# Fitting an antibody to an acidic face of a SinR family protein

How does an antibody grip a surface where acidic side chains lie among exposed aromatic rings? Carboxylates need water or polar partners, while the rings beside them favor nonpolar cover. This site on a bacterial SinR family protein poses both demands at once.

Target sequence: MRVYSVNYDLNRPGQNYAGLISELENSPNWWHFLKSSWLIATFETPEQLWDRISPHIDKSDTVLIIEVVNRSAGWMSQEAWDWINVNVRRAA

Starting antibody Fv: VH: QVQLQQSGSELVRPGASVKLSCKASGYTSTHFILHWVKQRPGQGLEWIGTIYSHSGAGYYDEKFKNKATLTVDTSSSTAFMQLSSLTSEDSAVYFCTRLYYDREDKIRRLYWGQGTLVTVSA VL: QAVVTQESALTTSPGETVTLTCRSSTGAITKFNIVNWVQEKPDHFFTGLIGDTSKRVPGVPARFSGSLIGHKAALTITGAQTEDESVYFCALLYEGAIVFGGGTKLTVL

Computed backbone of the complex, before any changes:
Amino acid sequence: MRVYSVNYDLNRPGQNYAGLISELENSPNWWHFLKSSWLIATFETPEQLWDRISPHIDKSDTVLIIEVVNRSAGWMSQEAWDWINVNVRRAA
Amino acid sequence: QVQLQQSGSELVRPGASVKLSCKASGYTSTHFILHWVKQRPGQGLEWIGTIYSHSGAGYYDEKFKNKATLTVDTSSSTAFMQLSSLTSEDSAVYFCTRLYYDREDKIRRLYWGQGTLVTVSA
Amino acid sequence: QAVVTQESALTTSPGETVTLTCRSSTGAITKFNIVNWVQEKPDHFFTGLIGDTSKRVPGVPARFSGSLIGHKAALTITGAQTEDESVYFCALLYEGAIVFGGGTKLTVL
């Protein structure tokens, strides 16, 4: 199973992106402790994940999907770190 | 409401194949992660495999790689499991179950089909 | 190969509190693991009790609760009733698969 960071800038404030959120939450596992960034655990390729979320995104929006490993630093709650340590593979 | 409707009972001969279906319905049924599960009489539950409906990609338990083939028809939101080279060991109830997060109750859980009985009889 | 272990059988009495446990060979079960508890009803009918390790499915009696005890998932029945006599399975979502425990047969005498 791979983990992707899914990051977005949504350019229509107040627009309902419920479909995007629903598709991310249809993943086997997910992390959402940042407003515009998710970690998604899935067997899908980045292209397959893109194919199911892109219908819910406006062409004015910016979205990045990138595979990640656990070599990380930052300032987050212990809960947010604990999820990463359980679900994201460590770097070699 | 997420619902899984499975096909009816099957009575089949040894060496034949059978194709079971599981129709997913609900407001967000175009993409679903569906698991297939086997229960023999008086025994526990065995995971067979998982299919991603959008991509058609499947993942199988090692025991079932040469027994089960998982497919999906996205236009009808129906998943299929074909069991090949049937023996008496394949007589069981087969379930489909879907992992789904319901935003209203905020619970990520498995939803179960009603099961399909397969009887392999000489 | 991931293995999930449950008690094979437990006996309790009406009104008593009983706790079923679920342990994974892959490591400690935390709140970030996806554990489901399901009940086997007659005629191979399965009904969900707990999702996301601790969240009671709507319509499930309040006497059922899910929790973590040490490194295990737990299903607690507070004030067991005779109709609670059945087989309970825990299901761990692991590496895109479901790893089922062997099931716990609960007897209520």

The structures and binding outcomes here are computational estimates, and none has been measured. H: and L: mark the antibody's heavy and light chains, numbered sequentially along each, and unprefixed residues belong to the target. The starting design is the first lead.

## Trial 1

L:Glu95, in CDR-L3, grazes Met1 and Phe43. Does L:Glu95Asn outperform the current lead in predicted binding?

No, they perform alike, and the lead stays. Asparagine makes the same faint contacts, so charge here seems to matter little.

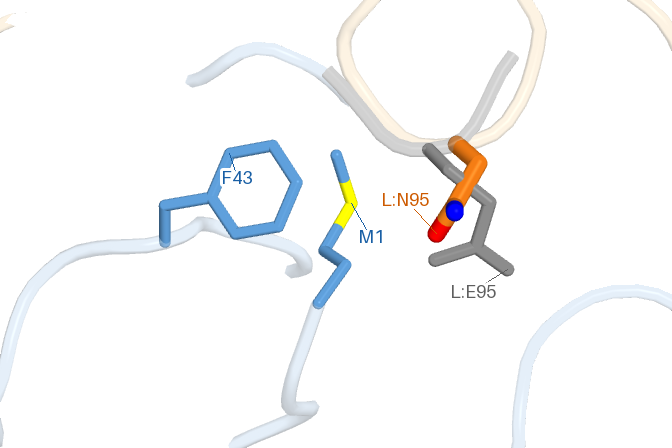
L:Glu95Asn beside Met1 and Phe43, with the old side chain gray, the new one orange and target residues blue. These views use one predicted model apiece and draw its polar contacts as dashes; the text counts only contacts that most of the models share.

## Trial 2

H:Ile33 rests on Ser27 and Pro28, H:Tyr101 on Glu25 and Trp30, and L:Ile34 on Asn29. H:Arg108 hydrogen-bonds to Asn29 and lies against Trp30. Is H:Ile33Met + H:Tyr101Leu + H:Arg108Lys + L:Ile34Leu predicted to bind more strongly or weakly than the lead?

Much more weakly, and no reliable pose emerges. These mutations preserve charge and greasiness, which suggests that shape matters along this stretch.

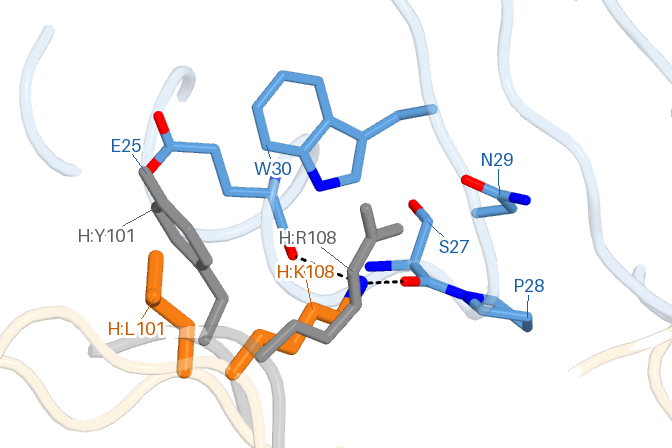
H:Arg108Lys and H:Tyr101Leu near Glu25, Asn29 and Trp30.

## Trial 3

H:Gly58, in CDR-H2, has no lasting target contact. Does H:Gly58Ala leave modelled binding better or worse?

Neither; it looks about equal, and glycine stays. The added methyl also finds nothing steady to touch.

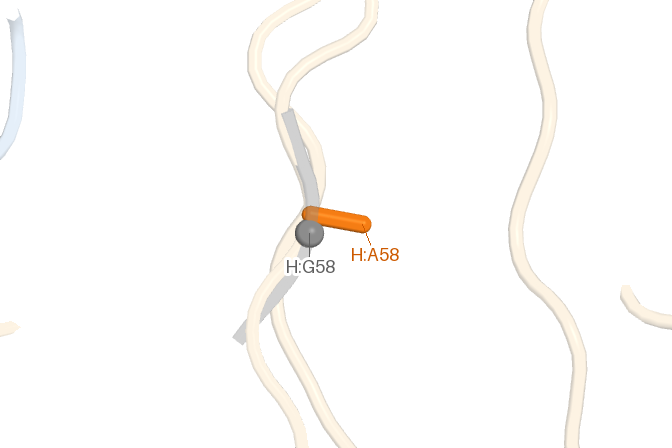
H:Gly58Ala, with no target residue near enough to draw.

## Trial 4

The CDR-H3 ring of H:Tyr101 lies against Glu25 and Trp30. In what direction, if any, would H:Tyr101Asn move predicted binding?

Downward, leaving the pose uncertain. A small amide probably cannot replace the broad surface that tyrosine offers these residues.

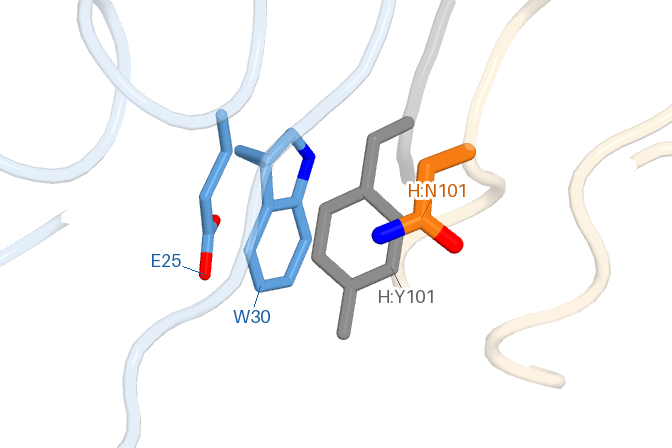
H:Tyr101Asn beside Glu25 and Trp30.

## Trial 5

H:Arg98 makes no steady contact, L:Phe32 sits on Glu79, Asp82 and Trp83, and L:Glu95 skims Met1 and Phe43. What is the computed verdict on H:Arg98Gly + L:Phe32Ile + L:Glu95Asn?

Beneficial, and all three enter the lead. L:Ile32 keeps the ring's partners and adds Val86, perhaps because a branched chain fits this helix better. H:Thr28 gains a hydrogen bond to Ser22, and H:Ser29 and H:Thr30 to Glu23, while L:Ile34 leaves Asn29.

L:Asn95, neutral alone, still barely touches, and H:Gly98 stays out of contact. Credit cannot go to any one mutation.

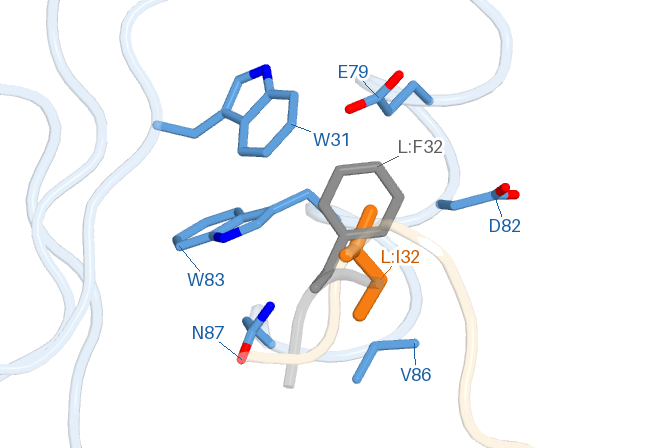
L:Phe32Ile among Glu79, Asp82, Trp83 and Val86.

## Trial 6

H:Thr30 hydrogen-bonds to Glu23 and H:Arg108 to Asn29, while H:Phe32 brushes Asn26 and H:His54 leans on Asp51 and Arg52. Is H:Thr30Ile + H:Phe32Val + H:His54Asn + H:Arg108Leu a predicted gain, a loss or neutral?

A large loss, with no dependable pose. Replacing two hydrogen-bonding side chains with hydrocarbons may leave their polar partners unsatisfied.

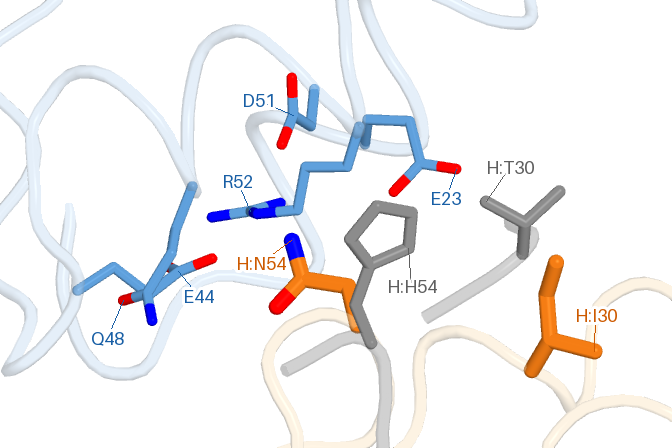
H:His54Asn and H:Thr30Ile laid onto the earlier pose, near Glu23, Asp51 and Arg52.

## Trial 7

H:Tyr52, in CDR-H2, covers Pro28, Phe43 and Glu44. Is H:Tyr52Glu expected to outperform the lead?

Yes, and it becomes the current lead. Glutamate hydrogen-bonds to Thr42 and the Phe43 backbone, and touches Phe43 and Glu44. H:His54 now bonds to Glu44 and H:His31 to the Asn26 backbone, although H:Thr30 releases Glu23 and H:Ser55 leaves Gln48. The new polar network apparently outweighs having two negative charges close together.

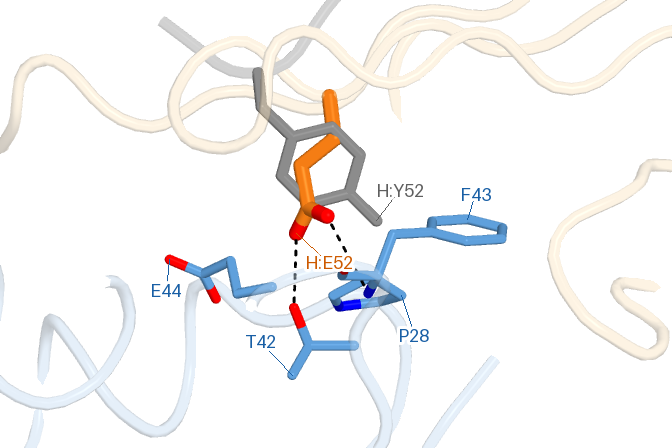
H:Tyr52Glu near Pro28, Thr42, Phe43 and Glu44.

## Trial 8

H:Glu52 bonds to Thr42 and Phe43, H:Ser55 touches Glu44, H:Arg108 bonds to Asn29, and L:Lys31 forms a salt bridge with Glu79. Is H:Glu52Leu + H:Ser55Asn + H:Arg108Tyr + L:Lys31Asn a stronger or weaker binder in the model?

Far weaker, without a trustworthy pose. Leucine cannot make glutamate's side-chain bonds and asparagine cannot form a salt bridge, so several polar anchors probably go together.

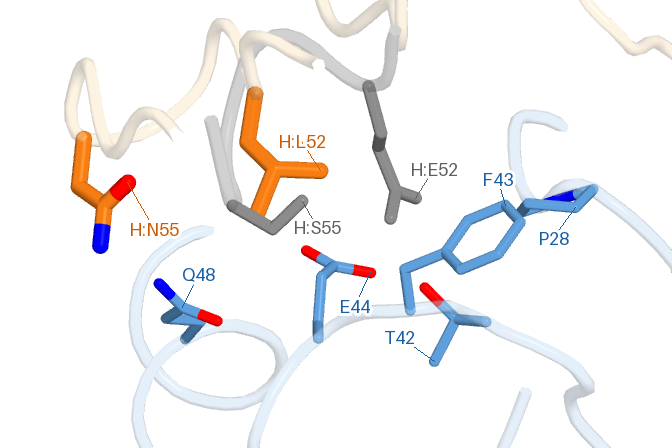
H:Glu52Leu and H:Ser55Asn near Thr42, Phe43, Glu44 and Gln48.

## Trial 9

H:Thr28 bonds to Ser22, H:Ile33 meets Ser27 and Pro28, and H:Tyr59 meets Phe43. L:Ile32 nestles among Trp31, Glu79, Asp82, Trp83 and Val86. Does H:Thr28His + H:Ile33Lys + H:Tyr59Met + L:Ile32Met leave predicted binding better or worse?

Much worse, and the pose is unresolved. A charge against Pro28 and flexible methionines in place of firmer shapes are plausible costs.

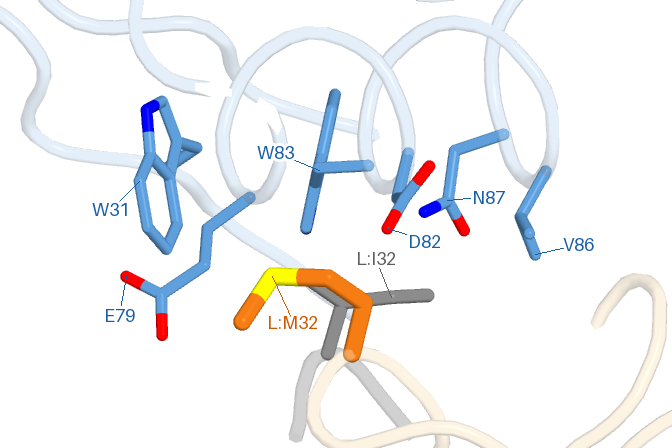
L:Ile32Met among Trp31, Glu79, Asp82, Trp83 and Val86.

## Trial 10

H:Leu99 grazes Pro28 and H:Arg108 bonds to Asn29, while H:Arg103 and L:Lys31 form salt bridges with Glu25 and Glu79. Which way would H:Leu99Trp + H:Arg103His + H:Arg108Gln + L:Lys31His move computed binding?

Downward. H:His103 hydrogen-bonds to Ser22, but H:Gln108 only brushes Glu25 and Trp30, and H:Trp99 and L:His31 hold no steady contact. Both salt bridges vanish, a likely cost on this acidic surface, where mostly uncharged histidine is a poor substitute.

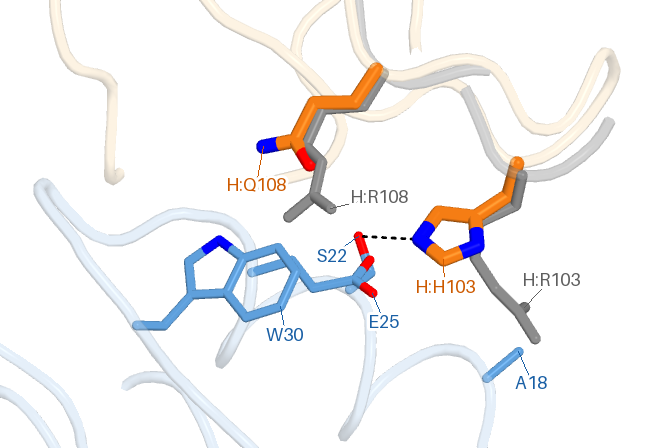
H:Arg103His and H:Arg108Gln near Ser22, Glu25 and Trp30, with the old binder laid onto the new pose.

## Trial 11

H:His54 hydrogen-bonds to Glu44 and the Gln48 backbone, and also contacts Asp51 and Arg52. What is the predicted verdict on H:His54Tyr?

Detrimental. Tyrosine still touches Gln48, Asp51 and Arg52 and bonds to the Asp51 backbone, but loses Glu44 and the Gln48 bond. Histidine's compact ring, with its two nitrogens, seems better sized to bridge those partners.

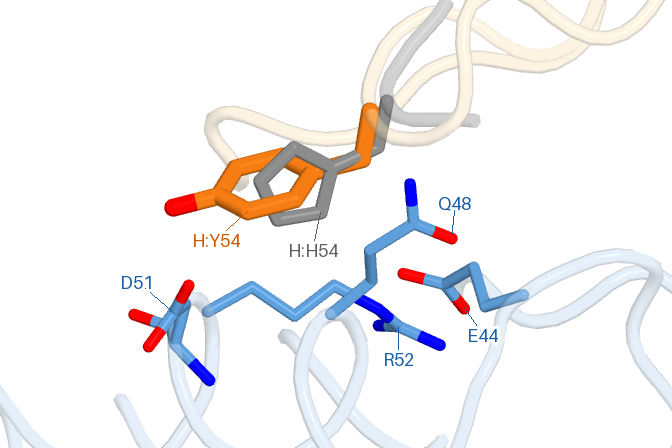
H:His54Tyr among Glu44, Gln48, Asp51 and Arg52.

## Trial 12

H:His54 bridges Glu44 and Gln48, H:Tyr100 skims Asn26, and L:Gly96 barely reaches Met1 and Phe43. Does the model make H:His54Thr + H:Tyr100Thr + L:Gly96Tyr a gain, a loss or neutral?

A loss. L:Tyr96 gains contact with Pro28 and Phe43, including a hydrogen bond, and H:Thr100 remains marginal. H:Thr54, however, loses the Glu44 bond along with Asp51 and Arg52, and CDR-H1 loses bonds to Ser22 and Asn26. These losses may outweigh the added ring.

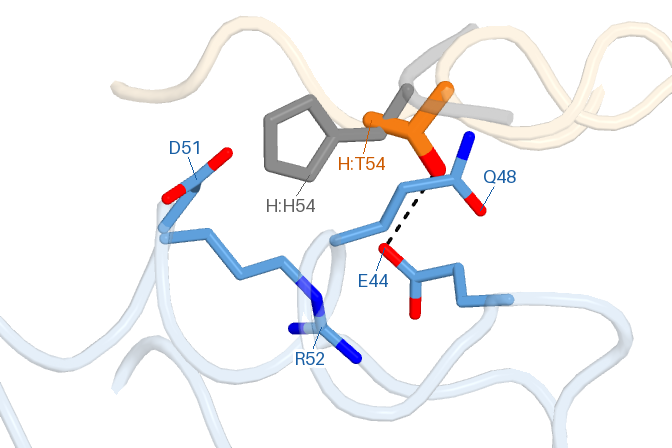
H:His54Thr near Glu44, Gln48, Asp51 and Arg52.

## Trial 13

H:Tyr100 brushes Asn26, H:Tyr101 covers Glu25 and Trp30, and L:Ile32 spans the patch around Trp83. Is H:Tyr100Trp + H:Tyr101His + L:Ile32Val predicted to beat the lead?

No, it underperforms. H:Trp100 adds no contact, while H:His101 keeps both partners and bonds to Glu25. L:Val32, one carbon shorter, loses Trp31 and Val86, which may be the cost. CDR-H1 also trades bonds to Asn26 for bonds to Glu23.

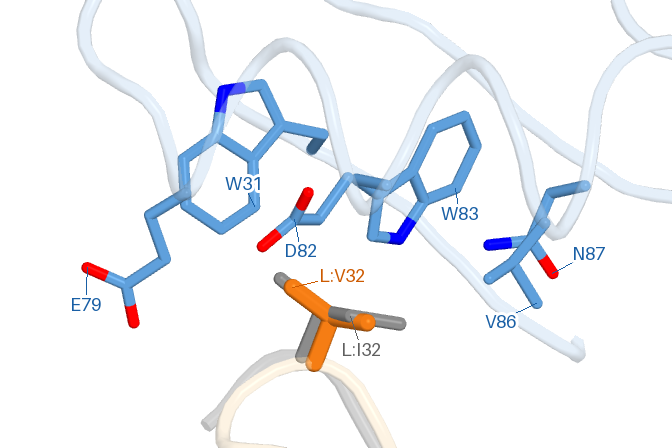
L:Ile32Val near Trp31, Trp83 and Val86.

## Trial 14

H:Ile33 rests on Ser27 and Pro28, while H:Gly58, L:Thr53 and L:Leu93 have no steady target contact. Is H:Ile33Phe + H:Gly58Ala + L:Thr53Ala + L:Leu93Glu expected to bind more strongly or weakly?

More strongly, and all four join the lead. H:Phe33 spreads across Asn26, Pro28, Phe43, Glu44 and Arg52, and L:Glu93 hydrogen-bonds to Asn29. H:Ala58 just brushes Phe43, L:Ala53 stays clear, and H:Thr28 loses its bond to Ser22. The broader ring and new polar anchor are the likeliest contributors, though neither is tested alone.

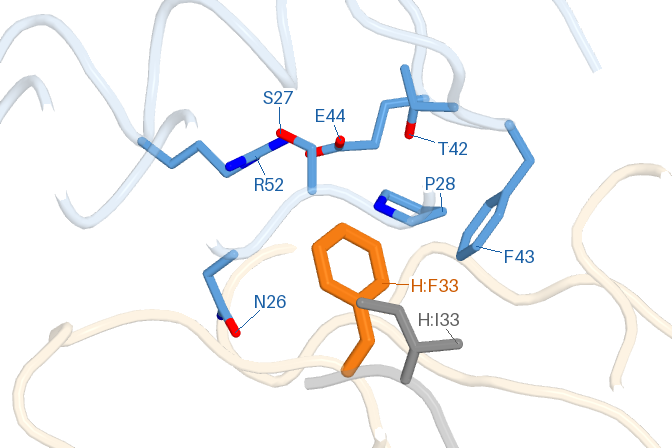
H:Ile33Phe among Asn26, Pro28, Phe43, Glu44 and Arg52.

## Trial 15

L:Glu93, in CDR-L3, lies against Asn29 and hydrogen-bonds to it. Does L:Glu93Asp leave modelled binding better or worse?

Far worse, with no reliable pose. Aspartate keeps the charge but is one methylene shorter, so it may bury a carboxylate without reaching Asn29. That could explain why uncharged leucine was tolerated earlier without any contact.

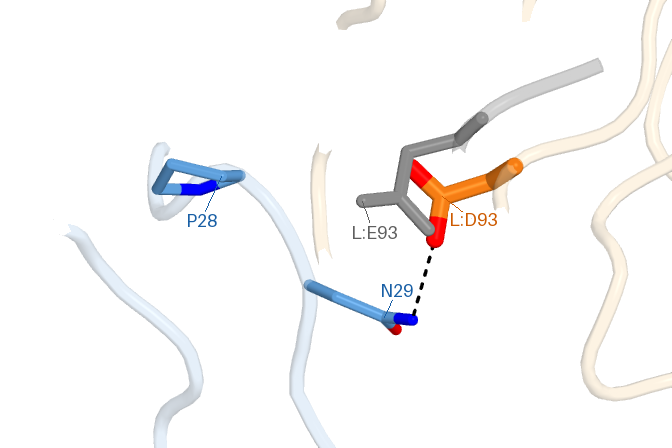
L:Glu93Asp beside Pro28 and Asn29.

## Trial 16

H:His31 contacts Glu23 and Arg52, H:Phe33 spans the patch around Pro28 and Phe43, and L:Asn95 touches Met1. Where would H:His31Tyr + H:Phe33Ile + L:Asn95Glu send predicted binding?

Downward, and the pose shifts. H:Tyr31 leaves Glu23, bonds to Asn26 and Thr42, and reaches Pro28, Glu44 and Arg52. H:Ile33 retains only Pro28 and Phe43, and L:Glu95 barely touches the target. Tyrosine's new contacts apparently do not repay the lost phenylalanine.

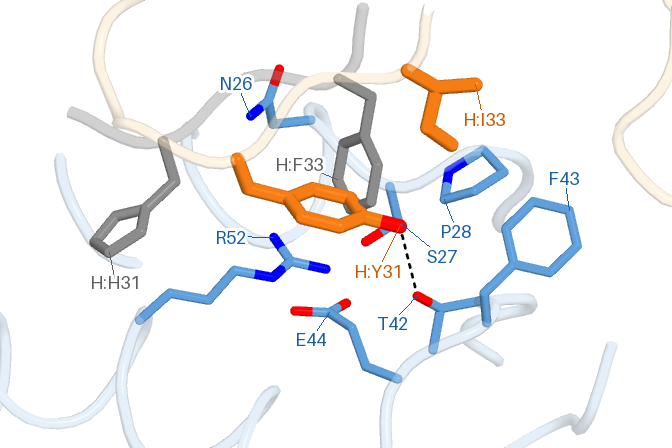
H:His31Tyr and H:Phe33Ile near Asn26, Pro28, Thr42, Phe43 and Arg52.

## Trial 17

H:Phe33 covers the Pro28 patch, L:Ile32 the Trp83 patch, and L:Asn95 meets Met1. What is the computed verdict on H:Phe33Ile + L:Ile32Phe + L:Asn95Met?

Strongly detrimental. H:Ile33 holds only Pro28, L:Phe32 misses Val86, and L:Met95 merely skims Met1, Phe43 and Arg89. H:Glu52 regains its Thr42 bond, but poorer packing at both patches probably dominates.

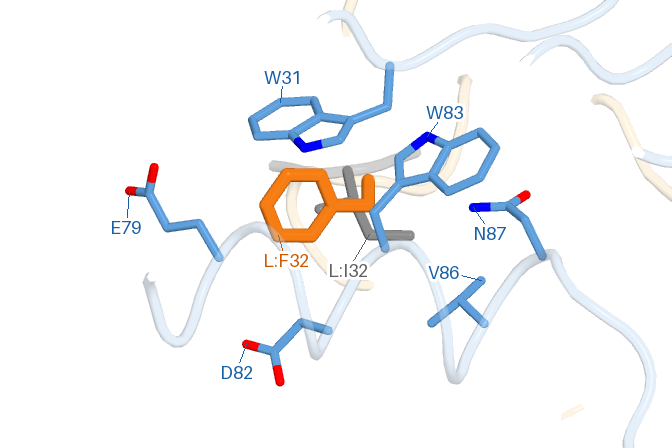
L:Ile32Phe near Trp31, Trp83 and Val86.

## Which design comes out ahead?

The trial 14 design is the best, predicted to bind far better than the start, with moderate confidence in its interface. It carries H:Ile33Phe + H:Tyr52Glu + H:Gly58Ala + H:Arg98Gly + L:Phe32Ile + L:Thr53Ala + L:Leu93Glu + L:Glu95Asn.

Final sequence: VH: QVQLQQSGSELVRPGASVKLSCKASGYTSTHFFLHWVKQRPGQGLEWIGTIESHSGAAYYDEKFKNKATLTVDTSSSTAFMQLSSLTSEDSAVYFCTGLYYDREDKIRRLYWGQGTLVTVSA VL: QAVVTQESALTTSPGETVTLTCRSSTGAITKINIVNWVQEKPDHFFTGLIGDASKRVPGVPARFSGSLIGHKAALTITGAQTEDESVYFCALEYNGAIVFGGGTKLTVL

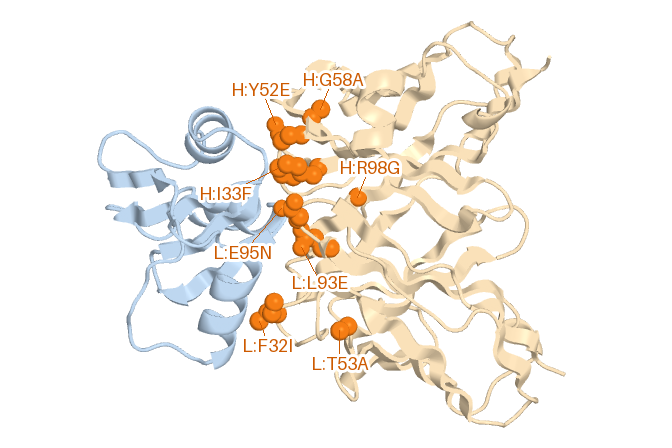
The final complex, with the target pale blue, the binder pale orange and side chains that differ from the start as orange spheres.

## What does this target want from a binder?

The predictions favor shaped nonpolar cover at two patches: phenylalanine at H:33 over Pro28 and Phe43, and isoleucine at L:32 against Trp31, Trp83 and Val86. Both preferences rest on combined mutations.

Around these, they favor glutamate at L:93 reaching Asn29, threonine at H:30 bonding to Glu23, tyrosine at H:101 and arginine at H:103 against Glu25, and lysine at L:31 beside Glu79. Single mutations also support glutamate over tyrosine at H:52 and histidine over tyrosine at H:54, although their hydrogen bonds do not persist in the final model.

The predictions argue against shortening L:Glu93, swapping H:Tyr101 for a small amide, or removing the positive charges that face the target's acids. Every variant replacing H:Arg108 also fares worse, though always alongside other mutations. Similar chemistry is no guarantee here, since one carbon of reach can change the predicted outcome sharply.